The target is a class I SAM-dependent methyltransferase from Corynebacterium.

Target sequence: MNATLVDEVADLRPGTALDVGCGEGADLQWLTDRGWEALGIDFAPTAVQRCLDRGLHAEVADYNEFEHEPFDLVSVHYGGVPATEEGVAKLEALTGDVLVFVHHDLESDAVAMPAWLAENLKELEVVKLDKRERRVEGGAGAHHSHDVVLVAKRRTEAAG

Starting minibinder sequence: METRKALVEIIFDDRVEKVEVEAEVDPDDPNHLTFTATDSDGDTYNIEAWAFKYGNGFFLAAASMTDEDGNELEYGEDFFGVAVKYLN

A model of the two together, with the target as the first chain:
């Protein structure tokens, strides 16, 4: 269960949710238990099958070709969103209200990382861009690595 | 058999490795590639990839990856992405 997802989502009124890279379905299960109409997509058929076996809604899909009406919440953890205007535009088109986007604190020319994405969003407003420490186990001993958490929201229309 | 030079990014949990490779391109499927990549520590990986054309000259790929000992690396655990950009 991803603690970042809990921190950012627990107070939201449930609606529809997309979990990109749903894996074994822990986040998808949490969303479903809280009343979200949640769909998971993952490239890996075995991951999707595990979700289906648990009674969750999931599909085998390539993000680059996936098309759908906007979801109220889009959650992406360690996903392969292209670092391009088209990759950003698709992510924003899928996000009706809130985007939660988590990845390693690394730089990539190919893949959208949270800090880069925060500078390249056109429609969603960045409301959080925080570094989060993650403990990494290694042969010589444990060390710390960092993730970056991006939360972005579509601005609600004001009356008048 | 066609061979093309490519720049490859491999995203691990603590680093991004950028390596130049000689990729063998499937004559029947130009999106299907195989290559060997050696990282900055000298570790070598055998990679079979299906590159999906998108964006900034990089293709993001679905990939299977094995190390020199034949151990399979798991996407989402051992590596988090493979991206390919042809250099020619």
């Amino acid at each position: 269960m991803n603690a970042t997802l809990v921190d950012e989502v627990a107070d939201l009124r449930p609606g529809t949710a997309l979990d990109v890279g749903c894996g074994e379905g822990a986040d998808l299960q949490w969303l479903t238990d809280r009343g979200w109409e949640a769909l998971g997509i993952d490239f890996a058929p075995t991951a999707v099958q595990r979700c289906l076996d648990r009674g969750l809604h999931a599909e085998v899909a390539d993000y680059n070709e996936f098309e759908h009406e906007p979801f109220d919440l889009v959650s992406v953890h360690y996903g392969g969103v292209p670092a391009t205007e088209e990759g950003v535009a698709k992510l924003e088109a899928l996000t009706g209200d809130v985007l939660v986007f988590v990845h390693h604190d690394l730089e990539s020319d190919a893949v959208a990382m949270p800090a880069w994405l925060a500078e390249n969003l056109k429609e969603l407003e960045v409301v959080k861009l925080d570094k989060r420490e993650r403990r990494v186990e290694g042969g010589a001993g444990a060390h710390h690595s960092h993730d970056v958490v991006l939360v972005a929201k579509r601005r609600t229309e004001a009356a008048g | 058999m066609e061979t093309r030079k490519a720049l490859v990014e491999i995203i691990f949990d603590d680093r991004v490795e950028k390596v130049e490779v000689e990729a063998e391109v499937d004559p029947d499927d130009p999106n299907h590639l195989t290559f060997t990549a050696t990282d900055s520590d000298g570790d070598t990986y055998n990679i079979e990839a299906w590159a999906f054309k998108y964006g900034n000259g990089f293709f993001l790929a679905a990939a299977s990856m094995t190390d020199e000992d034949g151990n399979e690396l798991e996407y989402g655990e051992d590596f988090f992405g493979v991206a390919v950009k042809y250099l020619n």

All structures here are computed models, and the binding outcomes drawn from them are predictions, not measurements.

The starting design is the first template, and step 1 applies L60M to it. The binder's L60, on strand 5, rests against the target's G80 and P82. Predicted binding after L60M is on par with that of the template. Methionine keeps P82 and trades G80 for V111, so one hydrophobic fit seems to replace another. L60 stays.

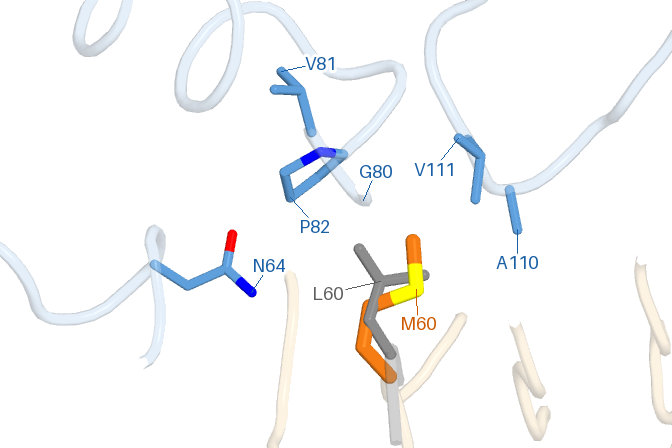
L60M near the target's G80, P82 and V111, with the old side chain in gray, the new one in orange and target residues in blue. In every panel, a dashed line is a polar contact in that particular model; the text follows the consensus of the predictions, so the two can differ.

Step 2 is E9D+Y54R+F58H. The binder's E9 hydrogen-bonds to the target's S108 and the backbone of D109 and A110. Y54 contacts the target's N64, P82, E86 and G87, and F58 covers D109 and A110. As a result of these mutations, much of the predicted affinity is lost. The variant cannot be placed reliably on the target. Aspartate may be too short for glutamate's hydrogen bonds, but either aromatic replacement could also be responsible.

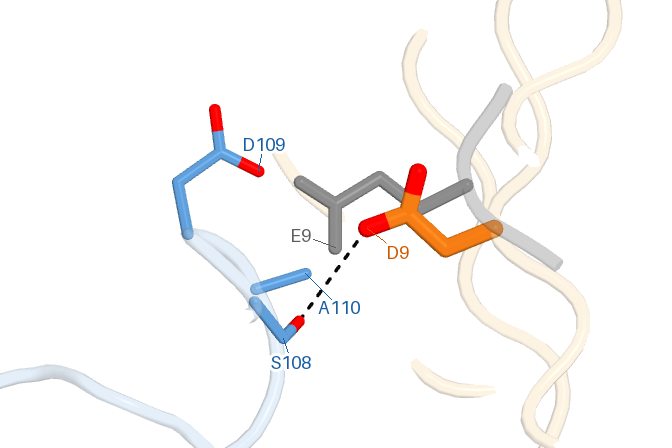
E9D beside the target's S108, D109 and A110.

Step 3 tests Y54L alone, replacing the strand 4 tyrosine that spans the target's N64, P82, E86 and G87 and hydrogen-bonds to the E86 backbone. Against the template, it is computed to be equivalent. Leucine retains only P82, which suggests that tyrosine's wider reach brings little net benefit. The template is unchanged.

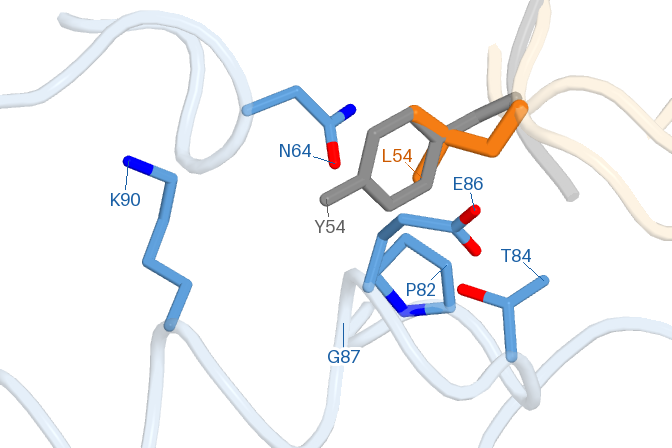
Y54L among the target's N64, P82, E86 and G87.

Step 4 combines E9K+N56D. The binder's E9 bonds to the target's S108–A110 loop despite the like charge of nearby D109, and N56 touches the target's T84. The pair strongly destabilizes the modelled complex, leaving no dependable binding geometry. Lysine would complement D109 in charge, but it cannot accept hydrogen bonds as a carboxylate does. That is a plausible cause, although N56D may contribute.

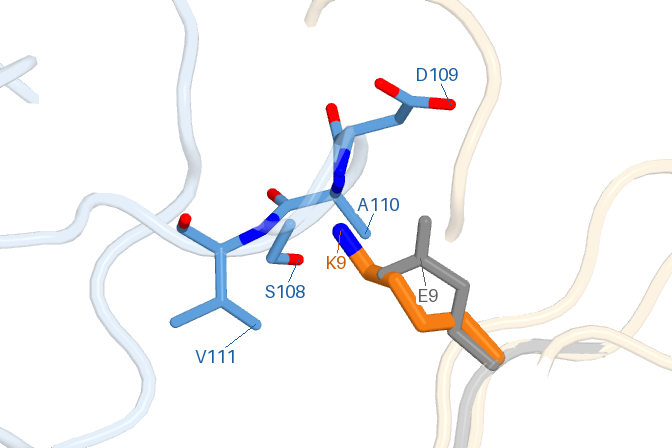
E9K, overlaid on the template's pose, near the target's S108, D109, A110 and V111.

Step 5 is Y54H+G55S. The binder's Y54 lies across the target's N64, P82, E86 and G87, while the loop residue G55 has no lasting contact. Binding after these mutations is predicted to be better than that of the template. Histidine keeps N64 and P82, and serine adds a hydrogen bond to E86. The binder's F52 also moves from the target's F43 to E65, and its Y75 picks up F43. The smaller ring and new hydroxyl may suit this polar patch together. This variant becomes the template.

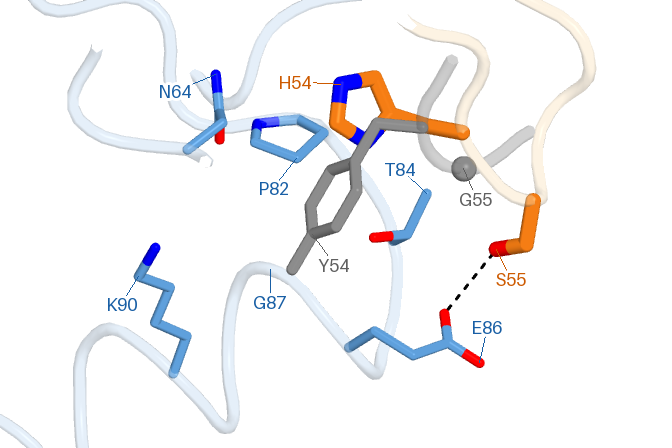
Y54H+G55S with the target's N64, P82, T84 and E86.

Step 6 introduces E9L+F52W. The binder's E9 still bonds to the target's S108 and D109 backbone, and F52 leans on E65. With these mutations, expected affinity falls sharply, and the model settles on no trustworthy arrangement. Leucine removes the charge repulsion with D109 but offers no side-chain hydrogen bonds, which may be the greater cost. Tryptophan's bulk is another possible cause.

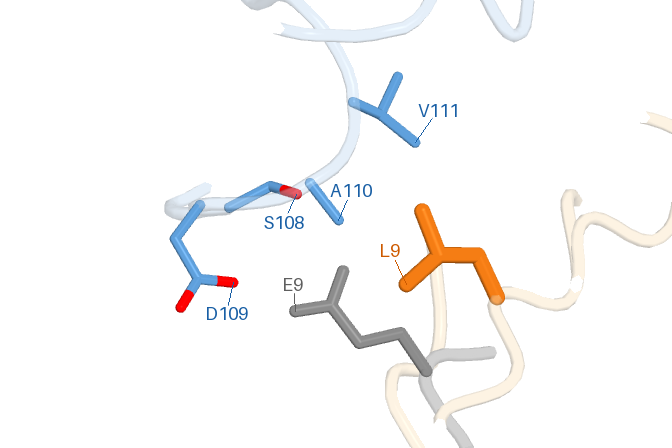
E9L next to the target's S108, D109, A110 and V111.

Step 7 pairs E9R+E74K, changing the glutamate at the target's S108 and D109 and a binder loop residue that only grazes the target's R50. The prediction puts the variant far below the template, again without a reliable placement. E74K could repel R50, but aspartate, lysine, leucine and arginine at position 9 have now all accompanied the same collapse. Glutamate's combination of reach and hydrogen-bond acceptors probably matters, though none of these mutations is tested alone.

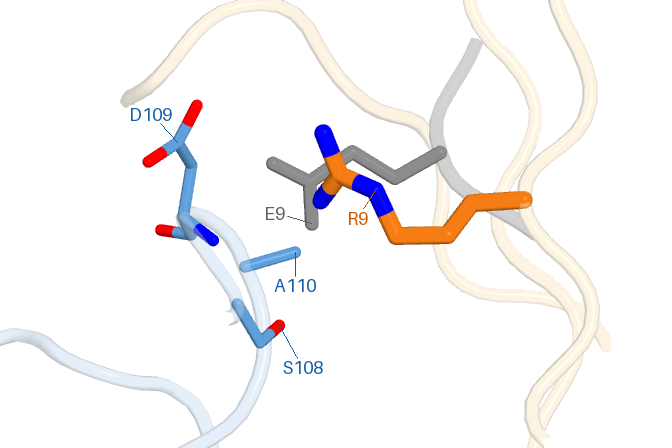
E9R facing the target's S108, D109 and A110.

Step 8 is H54L, at the binder histidine that touches the target's N64 and P82. The mutation is predicted to destabilize the complex. Leucine holds only P82, as in step 3, and the binder's L60 shifts from the target's A110 to G80. Histidine is therefore favored over leucine when S55 is present, perhaps as a compact polar neighbor for N64. Merely touching N64 cannot be the explanation, since tyrosine does so and only ties with leucine. H54 stays.

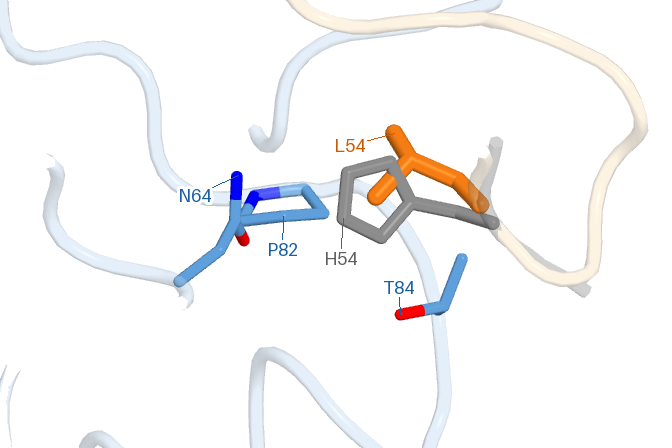
H54L by the target's N64, P82 and T84.

Step 9 makes V16A+F58V+A83P. The binder's V16 contacts the target's L106, F58 covers D109 and A110, and A83 just brushes A110. Modelled binding after these mutations is worse than that of the template. Alanine scarcely reaches L106, valine has no steady partner, and proline meets A110 and V111. The binder shifts, gaining contacts around the target's F43–P45 while E9 loses its hydrogen bonds. Smaller side chains and a rigid proline within strand 6 could each disturb the seating, so the variant offers no single culprit and is dropped.

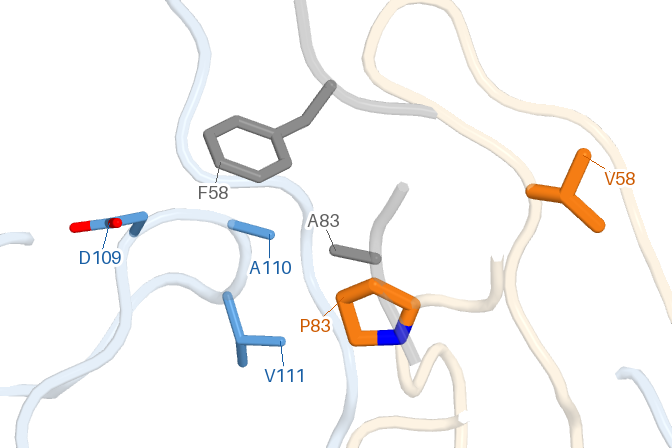
A83P+F58V near the target's D109, A110 and V111.

Step 10 tries F58W, at the strand 5 ring lying over the target's D109 and A110. As a result, predicted affinity is gained. Tryptophan keeps both partners and probably covers the loop more fully. Elsewhere, hydrogen bonds form from the binder's D13 backbone to the target's S145 and from N56 to the target's A83 backbone. The binder's L60 gains V111, while F52 and Y75 lose their contacts, so some benefit may come from reseating. W58 joins the template.

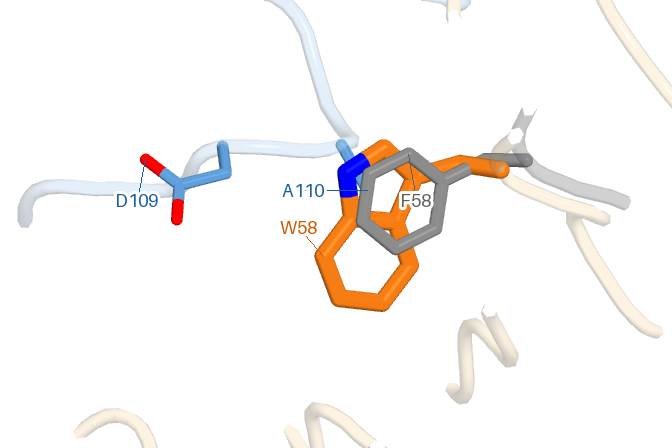
F58W over the target's D109 and A110.

Step 11 is T66E, at a strand 5 position with no consistent target contact. The variant and the template are computed to be about equal. Glutamate finds no partner either, which probably explains why the added charge matters so little. T66 is retained.

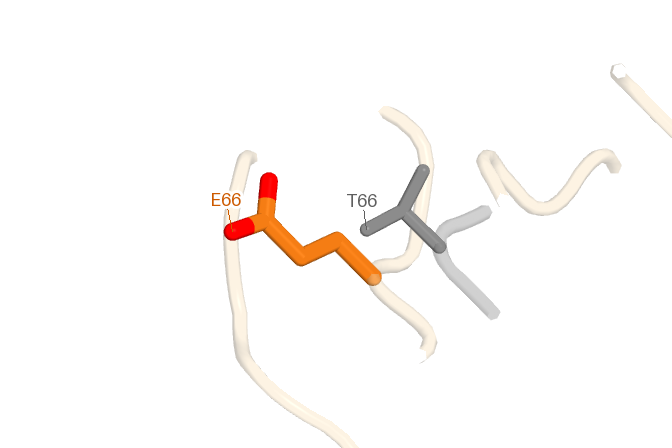
T66E, with no target residue near enough to be drawn.

Step 12 brings T3I+I11L to strand 1. The binder's T3 has no steady partner, while I11 sits against the target's V111 and M113. Together the mutations stabilize the predicted complex. I3 remains out of contact, L11 keeps V111 and exchanges M113 for L106, and the binder's L60 lets go of V111. Leucine's branching may fit this hydrophobic patch better, though an indirect effect of T3I cannot be excluded. Both are carried forward.

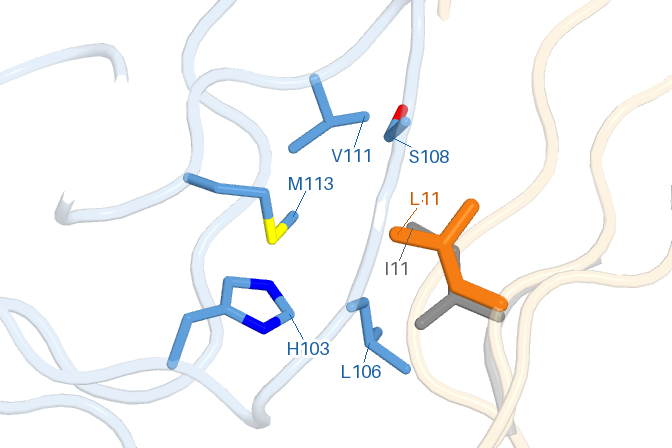
I11L among the target's H103, L106, V111 and M113.

Step 13 is F52K+A62I+S64V. Of these binder residues, only A62 now makes a steady contact, with the target's F43. Expected binding after the mutations is better than that of the template. Isoleucine keeps F43, lysine lightly touches N64 and E65, and valine stays clear. More hydrophobic surface against F43, a positive charge near E65 and valine's preference for strands could all help, but the contacts change too little to settle the cause. All three enter the template.

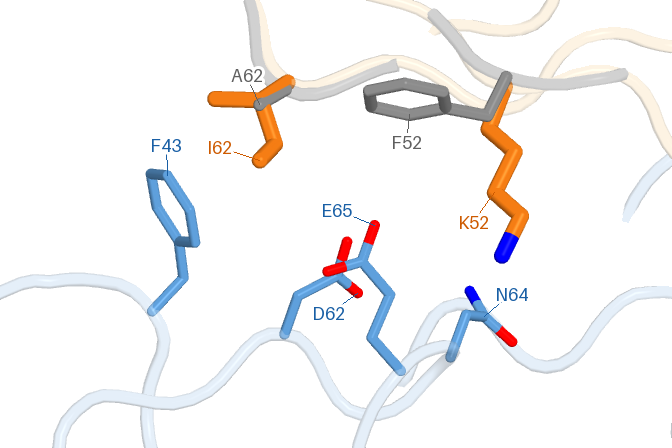
A62I+F52K with the target's F43, D62, N64 and E65.

Step 14 applies N56Q+F80Q. The binder's N56 hydrogen-bonds to the target's A83 backbone and touches T84, and F80 nestles against the target's Y78 and H104. These mutations cost a large share of the predicted affinity. Q56 has no steady contact, Q80 gains a hydrogen bond to H104 but leaves Y78, and the binder's D13 loses its bond to the target's H143. The new bond apparently cannot make up for the lost aromatic packing and polar contacts. The template stands.

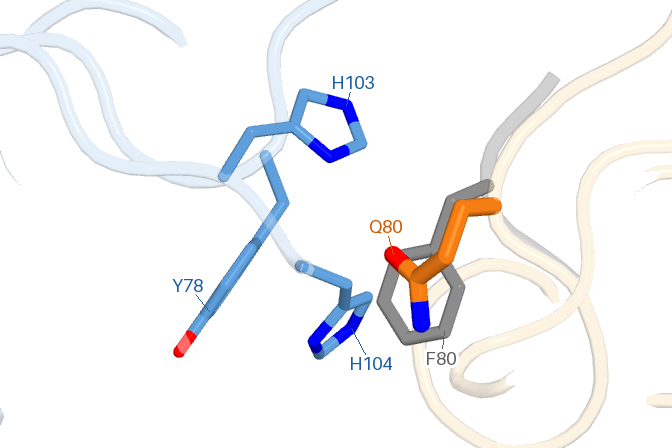
F80Q beside the target's Y78, H103 and H104.

Step 15 is K18N+S55Q. The binder's K18 forms a salt bridge with the target's D109, and S55 hydrogen-bonds to E86. The variant is predicted to be far worse than the template, and its position on the target is uncertain. Asparagine cannot form the salt bridge, and glutamine may be too large for a site that accommodates glycine and serine. Either could explain the loss, and neither is kept.

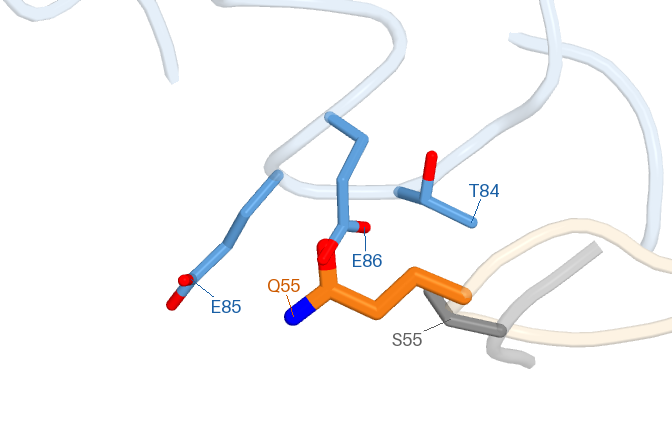
S55Q, overlaid on the template's pose, near the target's T84, E85 and E86.

The best design is the template from step 13, carrying T3I+I11L+F52K+Y54H+G55S+F58W+A62I+S64V. Its interface is modelled with confidence, and it is predicted to bind far better than the starting design.

Final sequence: MEIRKALVEILFDDRVEKVEVEAEVDPDDPNHLTFTATDSDGDTYNIEAWAKKHSNGWFLAIAVMTDEDGNELEYGEDFFGVAVKYLN

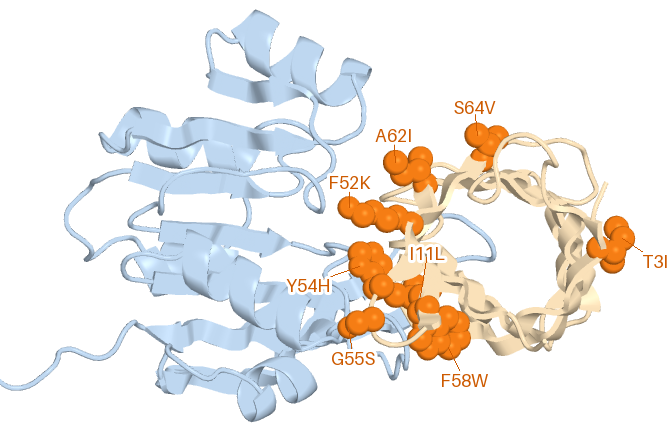
The whole final complex, with the target in pale blue, the binder in pale orange and side chains that differ from the start as orange spheres.

The predictions favor a binder that holds the target's L106–V111 loop with both polar and hydrophobic side chains. Glutamate at binder position 9 supplies hydrogen bonds, lysine at 18 pairs with D109, and tryptophan at 58 covers D109 and A110. Leucine at 11 meets L106 and V111, with valine at 16 also against L106.

Along the target's P82–E86 stretch, they favor histidine at 54, a small hydrogen-bonding serine at 55, asparagine at 56, and leucine or methionine at 60. Isoleucine at 62 faces the target's F43, phenylalanine at 80 meets Y78 and H104, and aspartate at 13 bonds to H143.

The models argue against replacing E9 merely to relieve its repulsion with D109, giving up the K18 salt bridge, lengthening residues 55 or 56, or exchanging the rings at 58 and 80 for smaller or polar groups. These cautions come from combined mutations, so they are less certain than the separately tested preferences for tryptophan over phenylalanine at 58 and histidine over leucine at 54.